This site on a Marinifilaceae thioredoxin poses a mixed chemical problem. Hydrophobic side chains lie among lysines, acidic residues and exposed backbone, so a binder has to cover the greasy parts without leaving polar groups stripped of water and partners.

Target sequence: MRKIESAQELDNLLKEDKAIMLDFYADTCPPCQALMPTIEKLAEEYKGKIDIQKVDVHKFPKLRTKYGIGSIPTLLFIKESEIVDKTVGVIAESALKEKLDNLLHA

Starting antibody Fv: VH: QVQLVQSGAEVKKPGASVKVSCKASGYTFIWHYINWVRQAPGQGLEWMGEINAVNGIAYYDEKFQGRVTMTRDTSISTAYMELSRLRSDDTAVYYCARDPLVVPSGLDYWGQGTTVTVSS VL: DIQMTQSPSFLSASVGDRVTITCRASQSIGKQLAWYQQKPEKAPKRLIYKASKLQSGVPSRFSGSGSGTEFTLTISSLQPEDFATYYCQQSELLPLTFGQGTKLEIK

The predicted pose of the binder on its target:
Amino acid sequence: MRKIESAQELDNLLKEDKAIMLDFYADTCPPCQALMPTIEKLAEEYKGKIDIQKVDVHKFPKLRTKYGIGSIPTLLFIKESEIVDKTVGVIAESALKEKLDNLLHA
Amino acid sequence: QVQLVQSGAEVKKPGASVKVSCKASGYTFIWHYINWVRQAPGQGLEWMGEINAVNGIAYYDEKFQGRVTMTRDTSISTAYMELSRLRSDDTAVYYCARDPLVVPSGLDYWGQGTTVTVSS
Amino acid sequence: DIQMTQSPSFLSASVGDRVTITCRASQSIGKQLAWYQQKPEKAPKRLIYKASKLQSGVPSRFSGSGSGTEFTLTISSLQPEDFATYYCQQSELLPLTFGQGTKLEIK
Repeated sequence: MRKIESAQELDNLLKEDKAIMLDFYADTCPPCQALMPTIEKLAEEYKGKIDIQKVDVHKFPKLRTKYGIGSIPTLLFIKESEIVDKTVGVIAESALKEKLDNLLHA
Repeated sequence: QVQLVQSGAEVKKPGASVKVSCKASGYTFIWHYINWVRQAPGQGLEWMGEINAVNGIAYYDEKFQGRVTMTRDTSISTAYMELSRLRSDDTAVYYCARDPLVVPSGLDYWGQGTTVTVSS
Repeated sequence: DIQMTQSPSFLSASVGDRVTITCRASQSIGKQLAWYQQKPEKAPKRLIYKASKLQSGVPSRFSGSGSGTEFTLTISSLQPEDFATYYCQQSELLPLTFGQGTKLEIK
């Protein structure tokens, strides 16, 4: 799963008309780390269909503020440059997969 | 369906303030900016500023800095614009309009407008 | 600030004509440009966004093109209901800025 390394990289990604999921996380966040294996598995499963990226909230505090990210992990589901869904906290693989399938068909 | 409904017309004297409301429905309020745009009689469109509905941070055009305050109440999906120290040249129709948060792409839905008349 | 300049400011044309309105930005805005139609005593209505994408419900006779600093709105076959004022607007950089407008009259 690819990690966002610059604000410009994220801006370029979001301008593309495709399905994107952003995982707002921190290395010091145990629930974020607990969710990571599930996200990595699904990132491989949805490769070429949904662009799944992670955003370090300590490296990008302005992005955290822009999207009103309070608790982490927070997942944003984006299609055609619009946010279509959001989850806060750890989510079961089956529930996350359902949201990813909905994103593809949005 | 997306709808932005503004408060009614106002008549004010110079030096007063006006506060216009903009109630949103038919979409997720927090995932858009609310912009305020005014149009004086016979004139073009003038952007006043925007507010990020999720975090409440506003950005004002320099010419209104110090006189305008933009706020929102997410519990009732409503944005507000307050303009103080009114002058006769503030007479205009004031519009609210939304712009996507992720990548701003222009003002896709507009309120009906609120006429503010400033006269002595 | 990014200045947006429209031309012409005023245009008179006949039903059935092809009409082109241009908009120039003082610096590159990529494709972050929208076109609006405003009829008398009505709020503006977005016609085109991202320079060339047609808003849902807008007739296909409207089209937009351009990138960078130069943009056009085209009406391929002018109809009586197209009498209006047209504005371009950049969405690349705050403050957001509008062109001065083009008033289109139908002969």

HC and LC denote the binder's heavy and light chains, each numbered sequentially. Every structure and effect described here comes from computation, and none is measured.

## Trial 1: LC Gln32

With LC glutamine 32 to methionine, the binder is predicted to associate more readily than the starting design, and it becomes the current lead. Neither side chain holds a steady contact with the target, and HC Trp31 loses touch with target Leu76. The contacts do not explain the gain.

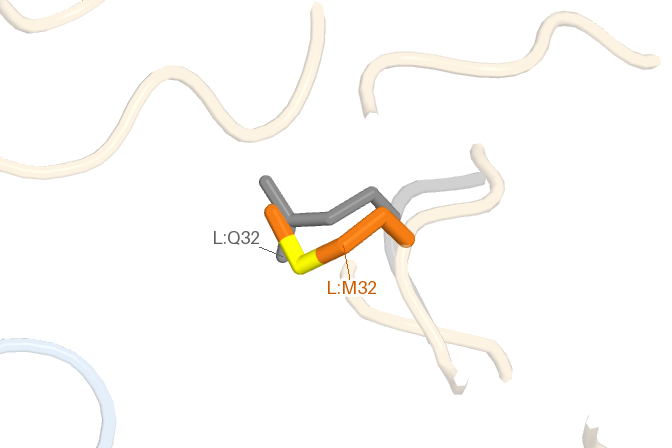
LC glutamine 32 to methionine, with the old side chain gray and the new one orange; target residues, blue in other close-ups, are too distant to draw. In every panel, a dashed line is a polar contact in that particular model; the text counts only contacts that most of the models share.

## Trial 2: HC Ala53 and Val102

Against the current lead, HC alanine 53 to leucine with valine 102 to leucine loses heavily on predicted binding. Ala53 has no steady partner, but Val102, in CDR-H3, nestles among target Leu14, Ser81, Glu82 and Ile83. The variant cannot be placed reliably. Leucine may overfill that hollow, though either mutation could be responsible.

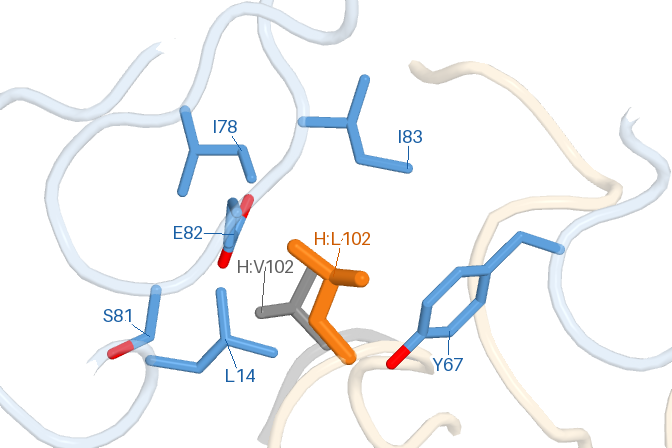
HC valine 102 to leucine, near target Leu14, Ile78 and Ile83.

## Trial 3: HC Asn55

As for HC asparagine 55 to phenylalanine, modelled binding ends up far worse. Asn55, in CDR-H2, hydrogen-bonds to the backbone of target Thr65. A phenyl ring adds bulk and cannot make that bond, which may be why no dependable complex emerges.

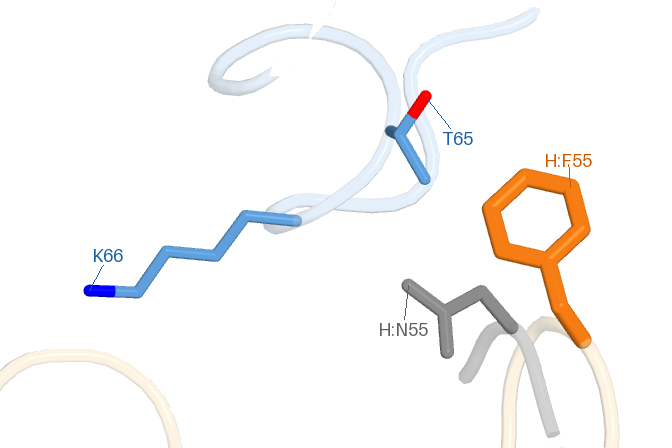
HC asparagine 55 to phenylalanine, beside target Thr65 and Lys66.

## Trial 4: HC Val54 and Val102

A variant carrying HC valine 54 to tryptophan and valine 102 to isoleucine is expected to associate far less readily than the current lead. Val54 rests against target Tyr67 and Gly68, while Val102 occupies the hollow by target Leu14. Both replacements are larger, so crowding at either spot is plausible, but the variant's placement is too uncertain to tell.

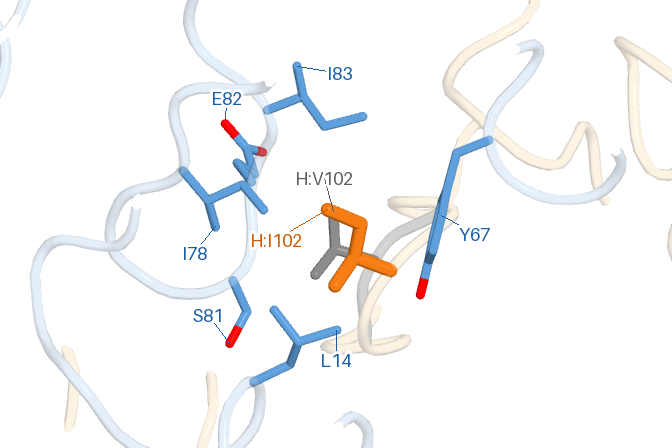
HC valine 102 to isoleucine, near target Leu14, Ile78 and Ile83.

## Trial 5: HC Asp108

HC aspartate 108 to asparagine likely ties on predicted binding and is not kept. This CDR-H3 aspartate lies near target Glu82 in the starting design, so neutralizing it could ease repulsion. However, it has no steady contact in the current lead, and asparagine gains none, suggesting that the charge costs little.

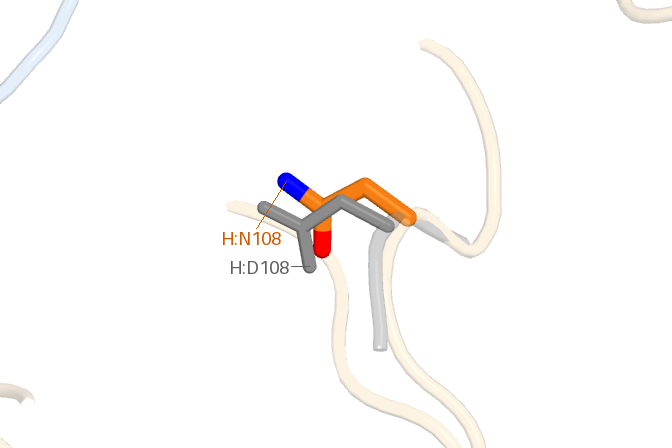
HC aspartate 108 to asparagine, with no target residue near enough to draw.

## Trial 6: HC His32 and Pro100

With HC histidine 32 to tyrosine and proline 100 to threonine, computed binding ends up better, and both mutations join the current lead. His32, in CDR-H1, has no steady partner, whereas the longer tyrosine hydrogen-bonds to target Glu82. Pro100 only grazes target Ser81, whereas threonine hydrogen-bonds to its backbone. Either bond could contribute.

Nearby, HC Trp31 trades target Lys86 for Val84 and Asp85, HC Val102 reaches target Ile78, and HC Leu101 stops leaning on target Lys66.

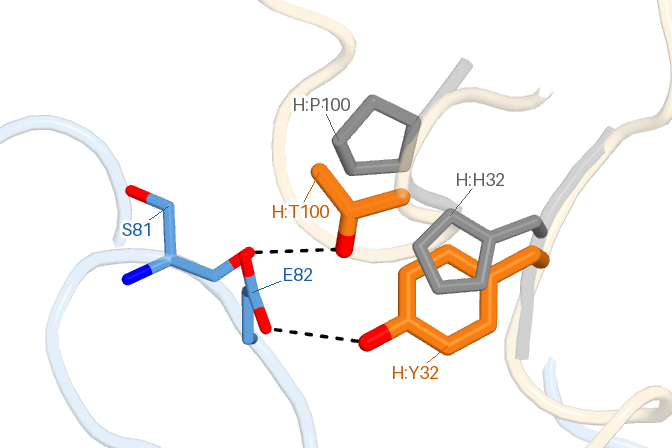
HC proline 100 to threonine and histidine 32 to tyrosine, with target Ser81 and Glu82.

## Trial 7: HC Val103

The HC valine 103 to isoleucine variant is predicted to associate about as readily as the current lead, so valine stays. Both side chains cover target Leu14 and Lys15. Isoleucine exchanges target Ser81 for Asp11, and the HC Val102 backbone gains a hydrogen bond to target Lys66. There seems to be room for an extra carbon but no reward.

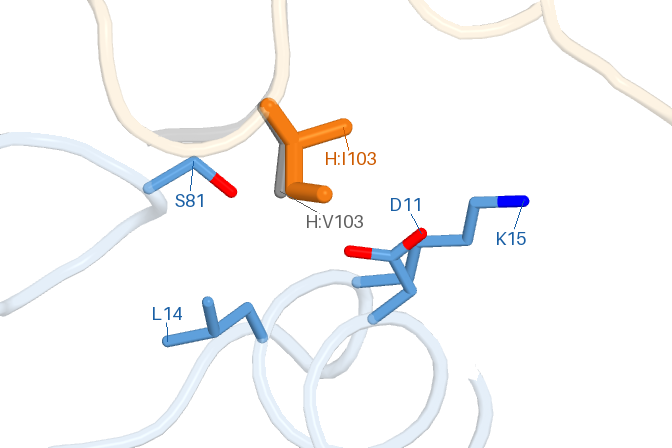
HC valine 103 to isoleucine, with target Asp11, Leu14, Lys15 and Ser81.

## Trial 8: HC Thr100 and Val102

Against the current lead, HC threonine 100 to histidine with valine 102 to serine loses by a wide margin on modelled binding. No trustworthy arrangement is found. Histidine may not reproduce threonine's bond to target Ser81, and serine offers little to the hydrophobic target residues Leu14, Ile78 and Ile83 that surround valine.

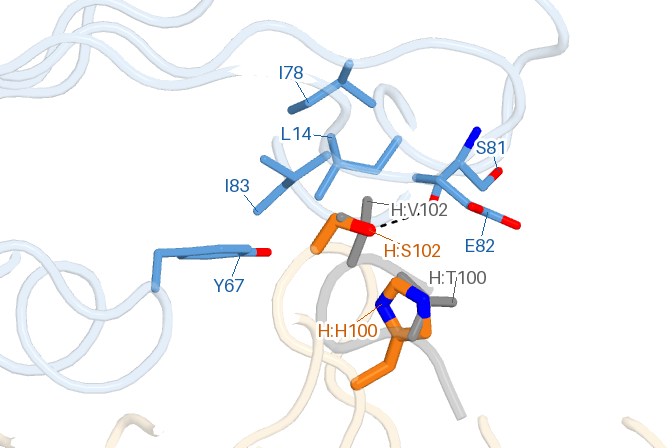
HC valine 102 to serine and threonine 100 to histidine, near target Leu14, Ile78, Ser81 and Ile83.

## Trial 9: LC Met32

As for LC methionine 32 to glutamate, predicted binding ends up worse. This CDR-L1 methionine brushes target Lys15, while glutamate, despite its complementary charge, makes no lasting contact. An exposed carboxylate may be better served by water than by a nearby lysine.

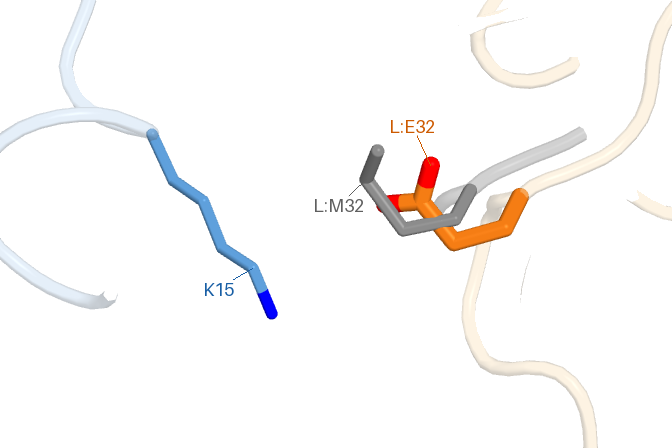
LC methionine 32 to glutamate, near target Lys15.

## Trial 10: HC Thr100 and Leu101

With HC threonine 100 to glutamate and leucine 101 to glutamate, the binder is expected to associate far less readily. In the current lead, Thr100 bonds to target Ser81 and the Leu101 backbone to target Lys66. The variant's position is unresolved. Repulsion from target Glu82 and the cost of burying charge are both possible causes.

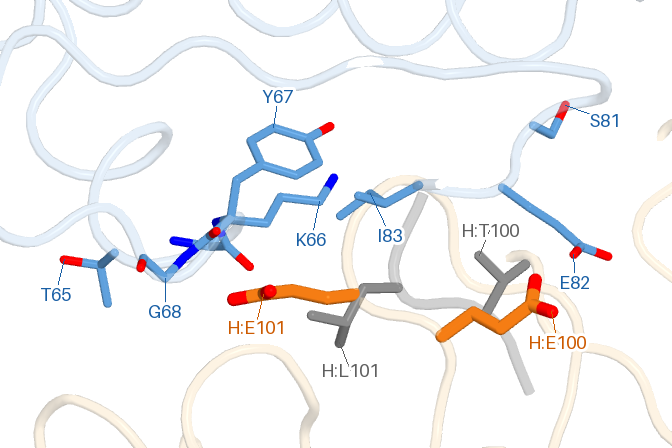
HC threonine 100 and leucine 101 to glutamate, near target Lys66, Tyr67, Ser81 and Glu82.

## Trial 11: HC Trp31 and LC Met32

HC tryptophan 31 to glutamate with LC methionine 32 to tyrosine loses heavily to the current lead on computed binding. Trp31 lies across target Ile83, Val84 and Asp85, while Met32 only skims target Lys15. The variant has no convincing fit. Replacing a broad ring with an acid beside target Asp85 is probably costly, but the tyrosine's share is unknown.

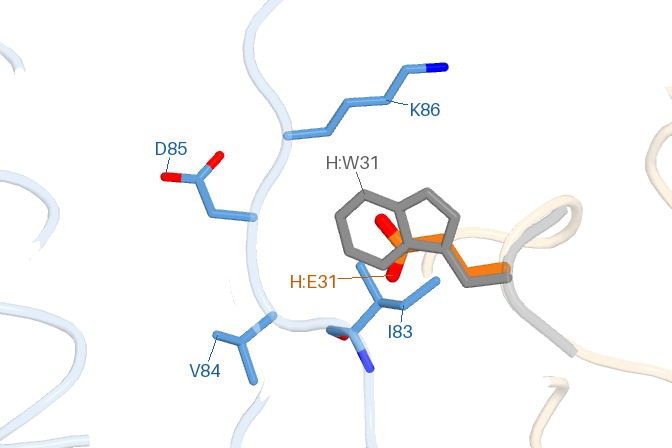
HC tryptophan 31 to glutamate, overlaid on the earlier design's pose, with target Ile83 through Lys86.

## Trial 12: LC Lys50 and Glu92

After LC lysine 50 to glutamine and glutamate 92 to isoleucine, modelled binding ends up far worse. Lys50 forms a salt bridge with target Asp17 and a hydrogen bond with target Ser81, while Glu92 pairs with target Lys15. Neutral replacements cannot keep these bridges, which may explain why the variant finds no reliable orientation.

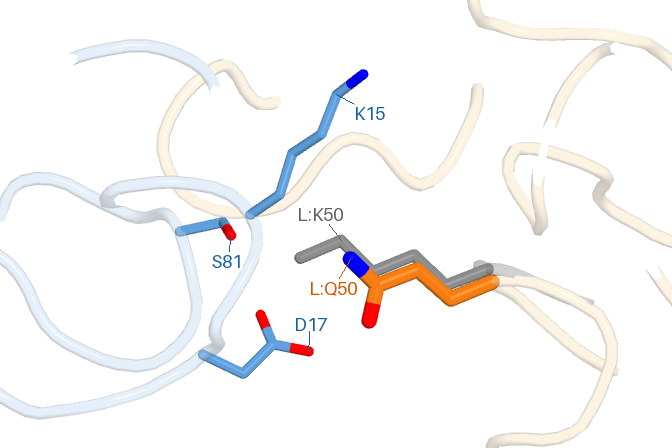
LC lysine 50 to glutamine, overlaid on the earlier design's pose, with target Lys15, Asp17 and Ser81.

## Trial 13: HC Thr100

The HC threonine 100 to valine variant is predicted to associate less readily than the current lead. Valine has nearly the same shape, with a methyl replacing the hydroxyl. It touches target Glu82 but gives up the bond to the target Ser81 backbone. Among other shifts, HC Trp31 exchanges target Val84 for Lys86, and HC Val102 leaves target Glu82. This single mutation suggests that the hydroxyl itself matters.

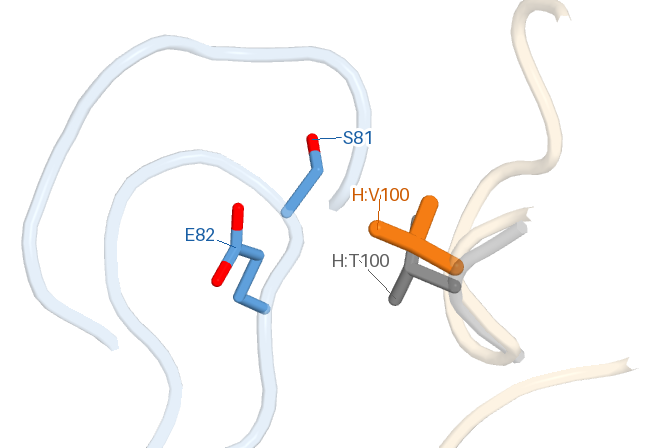
HC threonine 100 to valine, with target Ser81 and Glu82.

## Trial 14: HC Leu101 and Val102

Against the current lead, HC leucine 101 to phenylalanine with valine 102 to alanine loses badly on predicted binding. Phenylalanine keeps the backbone bond to target Lys66 and presses against that residue and Tyr67. Alanine gains backbone bonds to target Lys66 and Ser81 but no longer reaches Glu82 or Ile83. HC Thr100 also loses its bond to target Ser81, and HC Val54 leaves target Tyr67. The new contacts apparently cannot offset these losses.

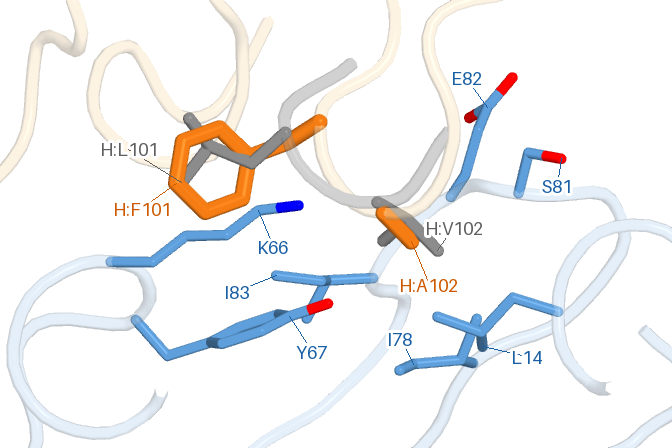
HC valine 102 to alanine and leucine 101 to phenylalanine, near target Leu14, Lys66, Tyr67 and Ser81.

## Trial 15: HC Tyr33 and Ser105

With HC tyrosine 33 to threonine and serine 105 to isoleucine, computed binding ends up far better, and both mutations are kept. Tyr33 grazes target Lys66, whereas threonine has no steady partner. Ser105 also lacks one, and isoleucine just reaches target Ser81.

More happens around them. HC Thr100 settles against target Ser81 and Glu82, the backbone bond to target Lys66 passes from HC Leu101 to Val102, and HC Val103 leaves target Ser81. CDR-H3 may be better seated, but the direct contacts do not explain so large a gain, and neither mutation is tested alone.

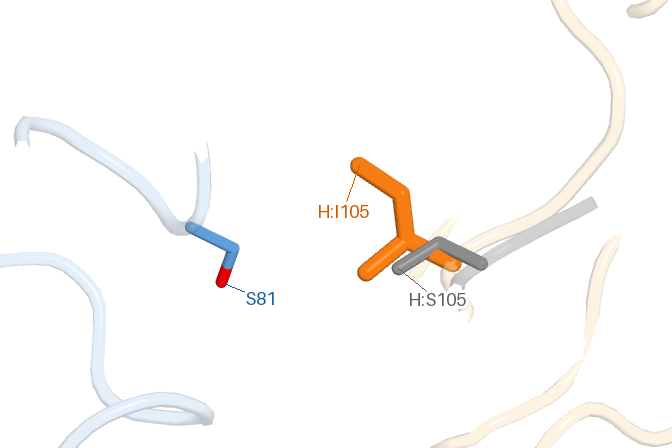
HC serine 105 to isoleucine, near target Ser81.

## The resulting design and its lessons

The overall best is the trial 15 design, predicted to bind far better than the start. It carries LC Met32 and HC Tyr32, Thr33, Thr100 and Ile105.

Final sequence: VH: QVQLVQSGAEVKKPGASVKVSCKASGYTFIWYTINWVRQAPGQGLEWMGEINAVNGIAYYDEKFQGRVTMTRDTSISTAYMELSRLRSDDTAVYYCARDTLVVPIGLDYWGQGTTVTVSS VL: DIQMTQSPSFLSASVGDRVTITCRASQSIGKMLAWYQQKPEKAPKRLIYKASKLQSGVPSRFSGSGSGTEFTLTISSLQPEDFATYYCQQSELLPLTFGQGTKLEIK

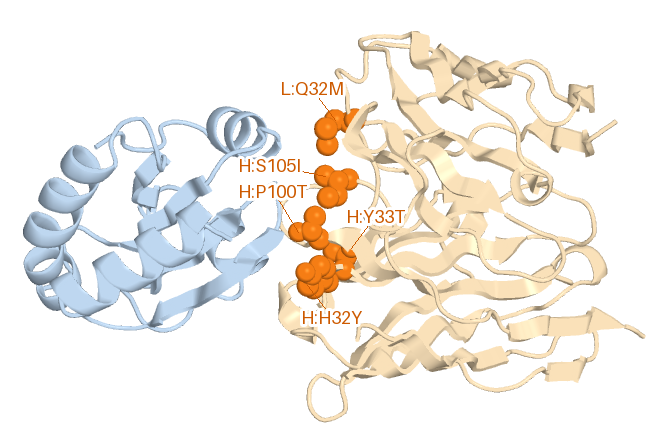
The final complex, with the target pale blue, the binder pale orange and the side chains that differ from the start as orange spheres.

The predictions favor a compact hydrophobic center: valine at HC 102 among target Leu14, Ile78 and Ile83, flanked by leucine at HC 101 and valine or isoleucine at HC 103. HC Trp31 supplies a broad ring over the strand at target Ile83, and HC Val54 a small nonpolar group at target Tyr67. HC Thr33 and Ile105 are favored as a pair despite little direct contact.

Around this center, the predictions favor matched polar partners. HC Asn52, Asn55 and Thr100 bond to the backbone of target Lys66, Thr65 and Ser81 respectively, and HC Tyr32 bonds to target Glu82. LC Lys50 and Lys53 meet target Asp17, and LC Glu92 meets target Lys15.

Single mutations argue against phenylalanine at HC 55, valine at HC 100 and glutamate at LC 32. Paired mutations, whose causes are less certain, argue against resizing HC Val102, putting acids at HC 31, 100 or 101, and removing the LC salt bridges.